# A minibinder on the helices of a DNA transformation protein

The surface this binder covered was mostly helical, with a few adjoining loops. It offered an exposed methionine at one end, a loop bearing lysines and a tyrosine at the other, and a mix of nonpolar, amide and charged side chains in between. It belongs to a DNA transformation protein from Eubacterium, of which the sequence below may be a single domain.

Target: MNELDQIKELHDMLNIGLGFEKDLKKVGINTPDELRKVGSKEAFLRLKRGGVQNLNLNKLAALEGAIRNVKKYALDESTREDMEEFYMTYEL

The starting design was a 92-residue minibinder: SAEDLIKKLSPDDQAFARQGHKEILDNVAKAKATLEIEPTPLAKVEEINNQIIAVLPKLFKRFRNHPDGKKVFGALAKLLWALDEYIHKHLQ

The predicted pose of the binder on its target:
């Protein structure tokens, strides 16, 4: 059994706790596989449109890190820059 | 260093960048001090971190079309990522 077989629920993913799981399910993202298919950027937009409060760069990074199975602060520099640029421009 | 990059800007841009830099550093210090409180008020740590994130759009908007300004923005954004790592390691 590999490590990914042990990640059954959203809250089992790195960077995602019970509260963030509840928010994701609110917008129709119910499983780790669904989050991976949707991607961090689209998931973030759905959360924003769904009225989730306190969405910020840390939450966006949390989603990308969860998908990549790394802690959000351990994302590589190019991914950080991509997340930063998206966060700063998504409402333009 | 951030100061080395800031020195390359015009005087008005330097003042703007130094204001953002100071605001970030002040909140980093507050977050570190808050992490020493037992029990740690995690909601307050999150609030302080959000204050740092809120500085970034102002800097981005100012410098998005300025090559040296974008380097300053990148250097200041790294303080957010470094604080996130510090918070995680401190709470383990």
């Amino acid at each position: 059994m590999n490590e990914l077989d042990q990640i059954k629920e959203l809250h089992d993913m790195l960077n995602i706790g019970l509260g963030f799981e509840k928010d994701l399910k609110k917008v129709g993202i119910n499983t780790p596989d669904e989050l991976r298919k949707v991607g961090s950027k689209e998931a973030f937009l759905r959360l924003k449109r769904g009225g989730v409060q306190n969405l910020n760069l840390n939450k966006l990074a949390a989603l990308e890190g969860a998908i990549r199975n790394v802690k959000k602060y351990a994302l590589d520099e190019s991914t950080r820059e991509d997340m930063e640029e998206f966060y700063m421009t998504y409402e333009l | 260093s951030a100061e080395d990059l800031i020195k390359k800007l015009s005087p008005d841009d330097q003042a703007f960048a130094r204001q953002g830099h100071k605001e970030i550093l002040d909140n980093v210090a507050k977050a570190k001090a808050t992490l020493e409180i037992e029990p740690t008020p995690l909601a307050k740590v999150e609030e302080i971190n959000n204050q740092i994130i809120a500085v970034l759009p102002k800097l981005f908007k100012r410098f998005r079309n300025h090559p040296d300004g974008k380097k300053v923005f990148g250097a200041l954004a790294k303080l957010l990522w470094a604080l996130d790592e510090y918070i995680h390691k401190h709470l383990q």

It met the target with its third and fourth helices. Each mutant was made from the best design so far, the baseline, and compared with it. Every structure and binding outcome here was predicted, and none was measured.

## The center and its flanks

The first edit was Ala77→Glu, in binder helix 4, where the alanine only grazed the target's Glu84. In silico, affinity fell far below the baseline's. No reliable bound arrangement emerged, so there were no new contacts to read. A longer, acidic side chain probably crowded the interface and repelled Glu84.

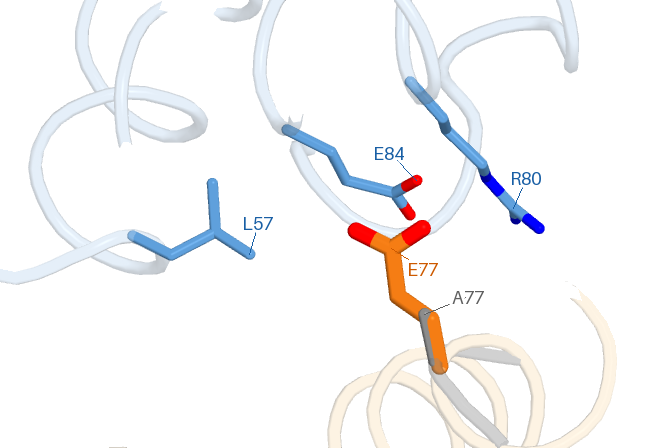
Ala77→Glu overlaid on the baseline's pose, with the old side chain gray, the new one orange, and target Leu57, Arg80 and Glu84 blue. These views use one predicted model apiece and draw its polar contacts as dashes; the description keeps to bonds found in a majority of the models.

Phe60→Tyr added a hydroxyl to a helix 3 ring that rested on the target's Met88 and Thr89. The edit was predicted to raise binding, and it was carried forward. Tyrosine kept the same partners, while elsewhere binder Asn49 gained a hydrogen bond to target Asn58. The hydroxyl made no bond of its own to the target, so the local contacts did not explain the gain.

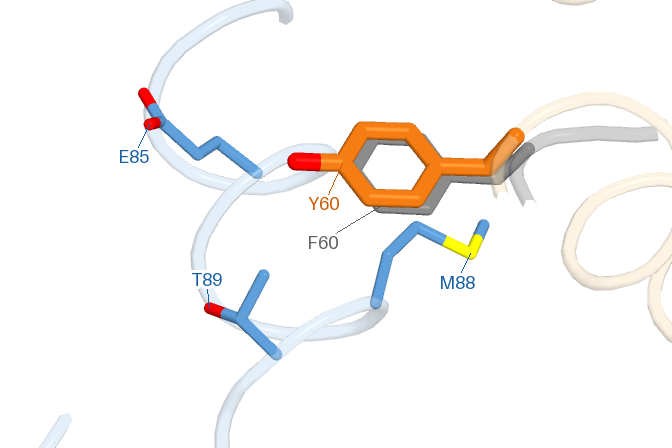
Phe60→Tyr beside target Glu85, Met88 and Thr89.

Glu85→Gln neutralized a helix 4 residue lying against the target's Tyr73. This mutant was flagged as probably looser than the baseline. Glutamine still lay on Tyr73, and although the bond from binder Asn49 to target Asn58 disappeared, nothing at the edited position accounted for the decline.

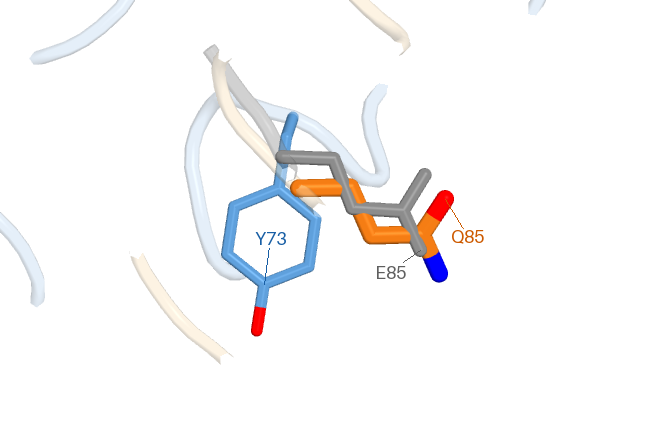
Glu85→Gln next to target Tyr73.

Leu56→Pro replaced a helix 3 leucine in contact with the target's Met88. Computed affinity decreased sharply from the baseline, and the binder could not be placed with confidence. Proline lacks the backbone hydrogen that a helix relies on, so it may have distorted helix 3 as well as removing the leucine's packing.

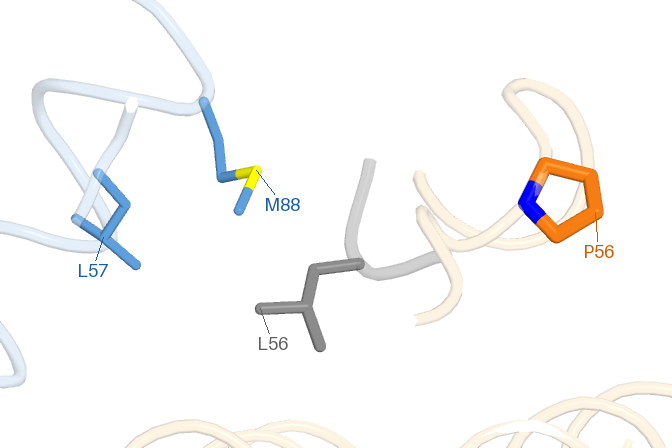
Leu56→Pro overlaid on the baseline's pose, near target Leu57 and Met88.

Trp81→Gln changed a helix 4 residue that touched the target's Leu57, Ala61 and Arg80 and hydrogen-bonded to its Glu84. The prediction was for a far worse binder, with no dependable pose. Glutamine can also donate a hydrogen bond, but it presumably could not cover the surface that the broad indole ring had filled.

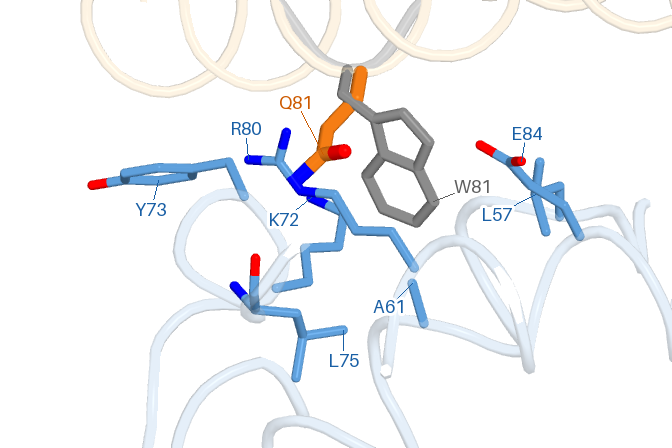
Trp81→Gln overlaid on the baseline's pose, among target residues including Leu57, Ala61, Arg80 and Glu84.

## Along helix 4

Lys71→Pro altered a binder position with no lasting contact to the target. In silico, affinity was on par with the baseline, and the edit was not kept. Proline also stayed clear of the target, though binder His88 picked up a hydrogen bond to the target's own Lys71. The position lay toward the start of helix 4, where proline may be easier to accommodate.

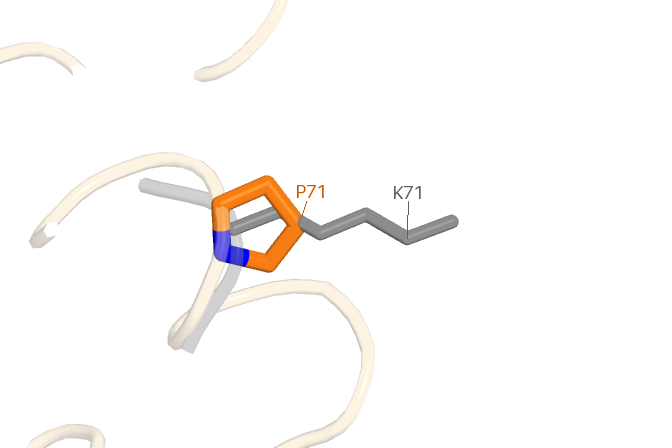
Lys71→Pro on the binder, with no target residue close enough to draw.

Leu80→Ser put a small polar group where the binder had leaned on the target's Leu57. The edit was expected to lower binding. Serine made no steady contact with the target, and binder Asn49 lost its bond to target Asn58. Giving up a snug leucine-to-leucine contact was the likely cost.

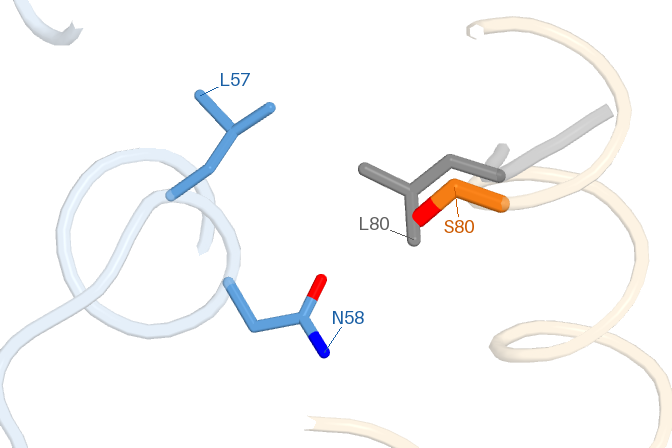
Leu80→Ser with target Leu57 and Asn58.

His88→Asp came near the end of helix 4, where the baseline's histidine hydrogen-bonded to the target's Lys72 and sat against its Tyr73. The prediction flagged it as probably tighter, and it became the baseline. Aspartate formed a salt bridge with target Lys71 and both touched and hydrogen-bonded to Tyr73. An acid plausibly suited this lysine-bearing loop, enough to outweigh the loss of the bond between binder Asn49 and target Asn58.

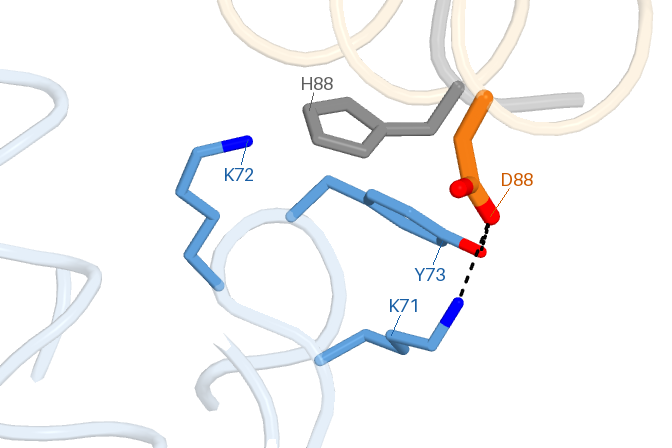
His88→Asp facing target Lys71, Lys72 and Tyr73.

## The face of helix 3

Pro57→Leu exchanged a proline within binder helix 3 that pressed on the target's Met88. Modelled affinity increased greatly over the baseline, and the edit was kept alongside Tyr60 and Asp88. Leucine still met Met88, but contacts also appeared farther away. Binder Glu46 formed a salt bridge with target Lys59, binder Asn49 regained target Asn58, and binder Phe73 settled against target Glu84. Removing the proline probably allowed a more regular helix that seated better along its length.

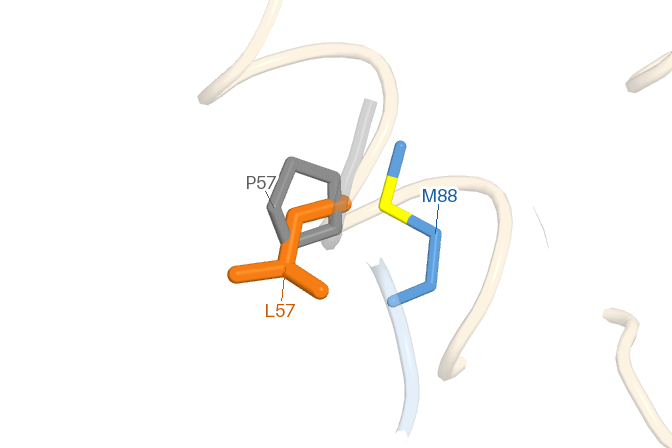
Pro57→Leu against target Met88.

Asn49→Ile swapped the binder amide that bonded to target Asn58 for a branched hydrocarbon. It made for a much worse predicted binder. Isoleucine only brushed target Tyr87, and the whole binder shifted. Its Ile53 and Tyr60 found new contacts with target Met88 and Glu85, respectively, but its Asn50 and Ile53 let go of target Asn56, and the bridge to target Lys59 broke. The asparagine may have helped keep helix 3 aligned on this polar patch.

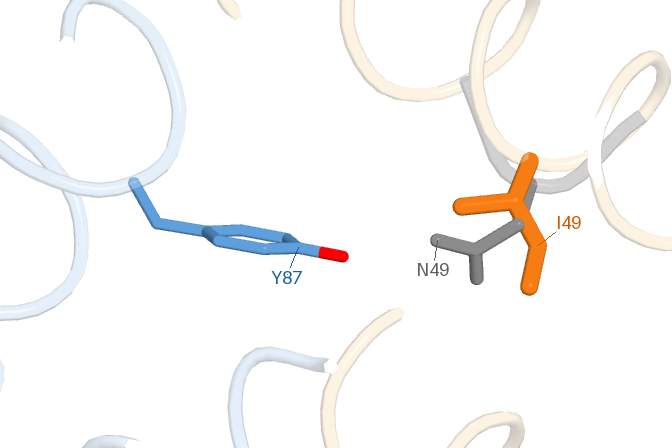
Asn49→Ile near target Tyr87, with the old binder overlaid on the new pose.

## The nonpolar contacts of both helices

Trp81→Tyr tried a smaller aromatic ring where the binder's tryptophan now touched target Leu57, Asn58, Ala61, Tyr73 and Arg80 and bonded to target Glu84. In silico, affinity dropped steeply relative to the baseline, and no trustworthy pose was found. An aromatic ring alone was apparently not enough, perhaps because tyrosine matched neither the indole's breadth nor the position of its hydrogen bond donor.

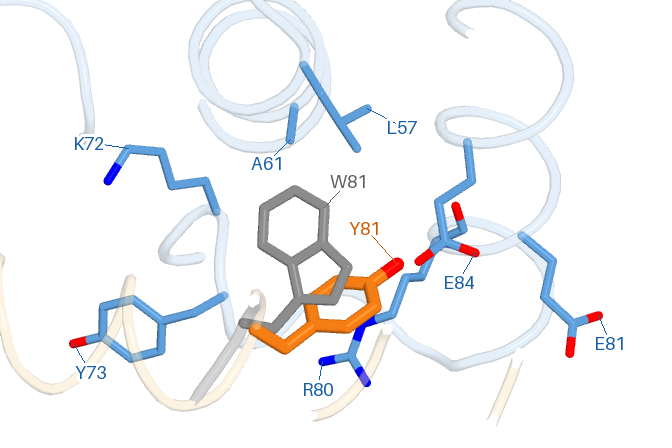
Trp81→Tyr overlaid on the baseline's pose, among target residues including Leu57, Ala61, Tyr73, Arg80 and Glu84.

Trp81→Asp placed a short acid among those same target neighbors. Introducing it was predicted to lower binding greatly. Aspartate made a salt bridge with target Arg80 but sat close to the like-charged Glu84, and the ring's other contacts were gone. Binder Glu46, Leu80 and Asp84 also lost their respective contacts with target Lys59, Leu57 and Asn58. An ion pair seemed a poor trade for the tryptophan's packing.

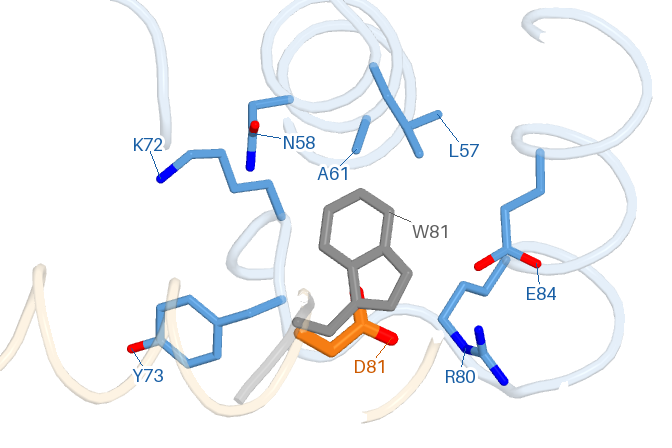
Trp81→Asp with target residues including Leu57, Asn58, Arg80 and Glu84.

Tyr60→Leu removed the binder ring spanning the target's Met88 and Thr89. It was flagged as probably much looser than the baseline. Leucine held Met88 but not Thr89, and binder Leu80 parted from target Leu57. New contacts from binder Leu57, Lys61 and Arg64 to target Glu91, Leu92 and Glu85 did not compensate, which suggested that this spot favored a broad, flat side chain.

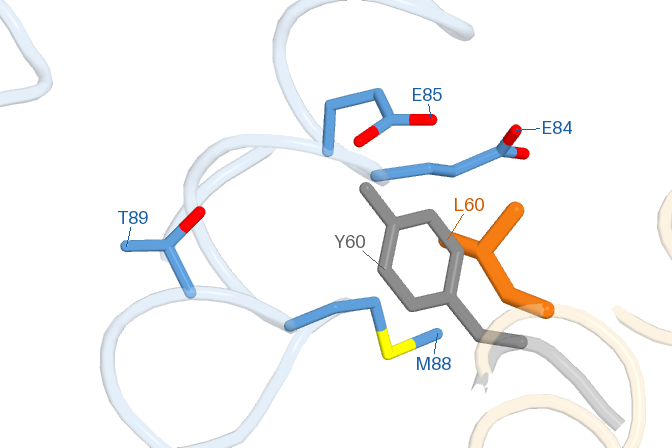
Tyr60→Leu beside target Glu84, Glu85, Met88 and Thr89.

Leu57→Ile moved the branch point of another binder side chain resting on target Met88. Computed affinity was maintained, and the baseline kept its leucine. Isoleucine touched the same methionine, consistent with the idea that the earlier gain came from replacing proline more than from leucine's exact shape.

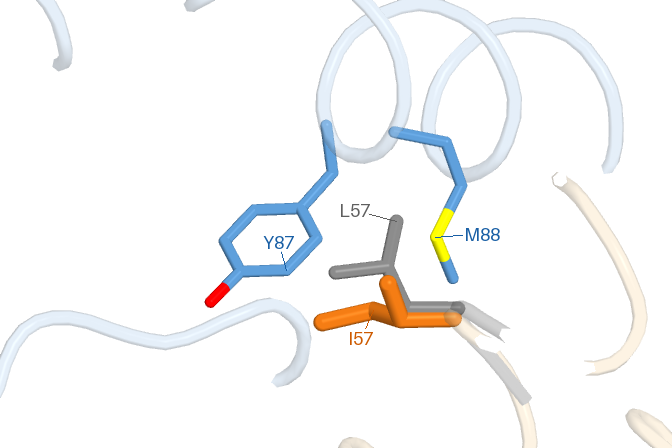
Binder Leu57→Ile with target Tyr87 and Met88.

Leu80→Tyr enlarged the helix 4 side chain that met target Leu57. By prediction, this made for a far worse binder. Tyrosine kept that contact and added hydrogen bonding to target Asn58, including its backbone, while binder Lys89 reached target Tyr73. However, binder Trp81 lost touch with target Asn58 and Tyr73, and binder Phe73 left target Met88. The bulkier ring may have wedged its neighbors away from the surface.

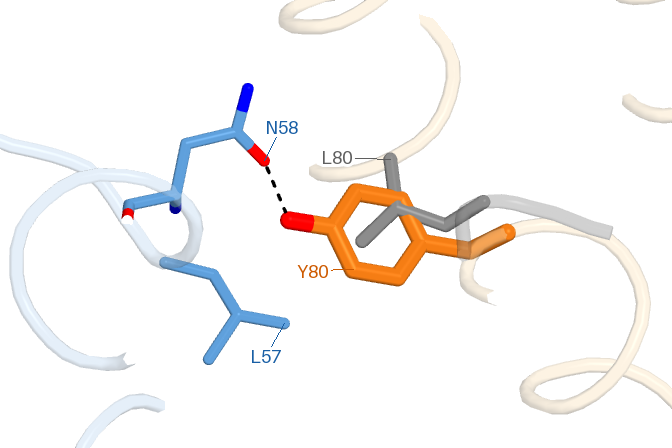
Leu80→Tyr next to target Leu57 and Asn58.

Leu56→Ile reshaped a binder residue that by now only skimmed the target's Met88. In silico, affinity declined far below the baseline's. Isoleucine skimmed Met88 too, but binder Glu46, Trp81 and Asp84 lost their respective contacts with target Lys59, Tyr73 and Asn58. The local contact did not explain so large a drop. Branching nearer the backbone may have disturbed how the binder's own helices fitted together.

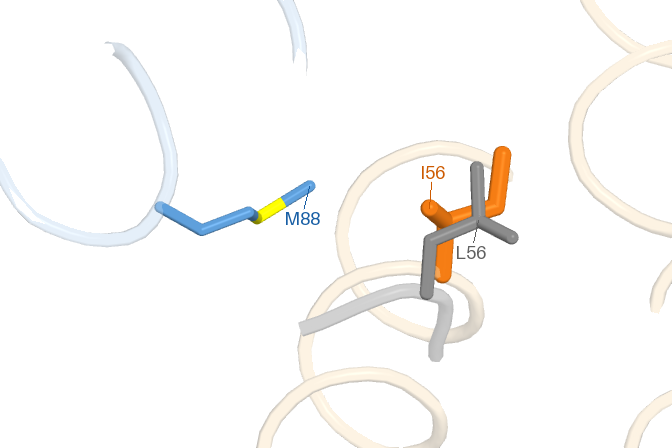
Leu56→Ile near target Met88.

## The rims of the interface

Tyr60→Phe took the hydroxyl back off the binder ring lying on target Met88 and Thr89. The edit was predicted to leave binding intact, and tyrosine stayed in the baseline. Phenylalanine lay against target Glu85 and Met88. In this background the ring seemed to be what mattered, and tyrosine's earlier advantage may have depended on the surrounding sequence.

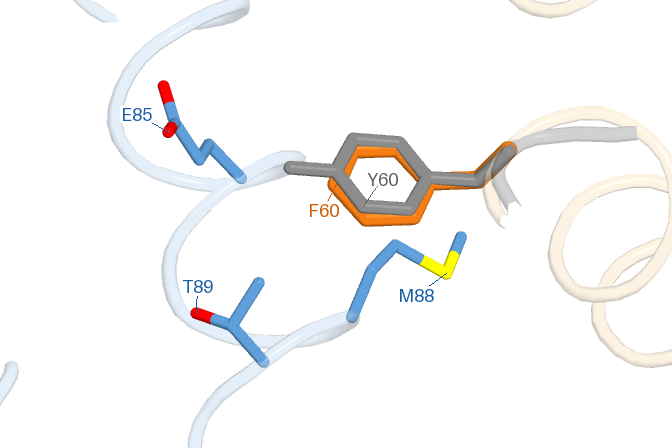
Tyr60→Phe with target Glu85, Met88 and Thr89.

Glu85→Arg reversed the charge of the binder residue alongside target Tyr73. It was flagged as probably indistinguishable from the baseline and was not adopted. Arginine rested on Tyr73 as glutamate had. A negative charge therefore appeared unnecessary here, which left the earlier decline with glutamine unexplained.

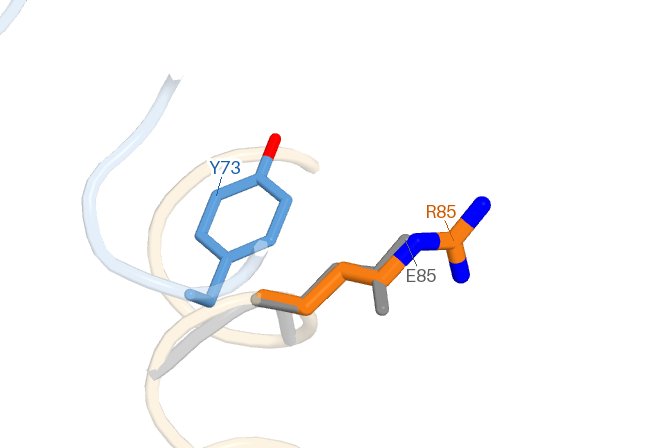
Glu85→Arg beside target Tyr73.

## The whole interface

The best design carried Pro57→Leu/Phe60→Tyr/His88→Asp. It was predicted to bind far better than the starting design, and its interface was modelled with confidence.

Final design: SAEDLIKKLSPDDQAFARQGHKEILDNVAKAKATLEIEPTPLAKVEEINNQIIAVLLKLYKRFRNHPDGKKVFGALAKLLWALDEYIDKHLQ

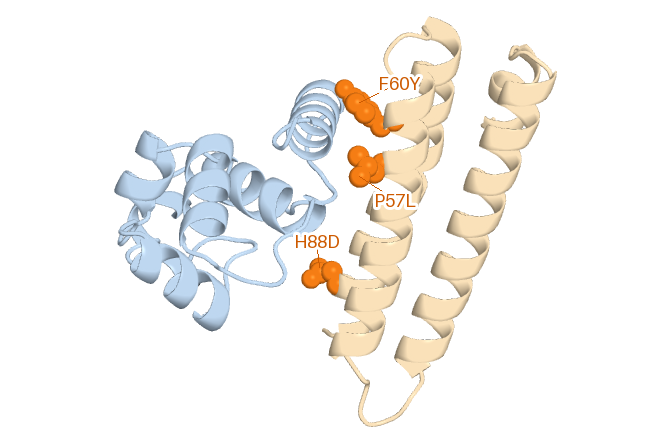
The final complex, with the target pale blue, the binder pale orange, and the side chains changed from the start as orange spheres.

At the center of the site, the predictions favored tryptophan at binder position 81, spread over the target's Leu57, Ala61 and Arg80 and bonded to its Glu84. Glutamine, tyrosine and aspartate all fared far worse. Next to it, position 80 did best with a medium-sized nonpolar side chain, as leucine beat both serine and tyrosine.

Around the target's Met88, they favored an aromatic ring at binder position 60, leucine or isoleucine at 57, and leucine at 56, where even its isomer was costly. The polar patches suited polar partners. Binder Glu46, Asn49 and Asn50 paired with target Lys59, Asn58 and Asn56, and binder Asp84 and Asp88 paired with target Lys72 and Lys71, although only positions 49 and 88 among these were tested. Binder position 85 accepted glutamate or arginine more readily than glutamine.

The predictions argued against proline at binder positions 56 and 57, acids at 77 or 81 beside the target's Glu84, and isoleucine in place of Asn49. They also gave no reward for new hydrogen bonds or salt bridges that came at the expense of the central packing.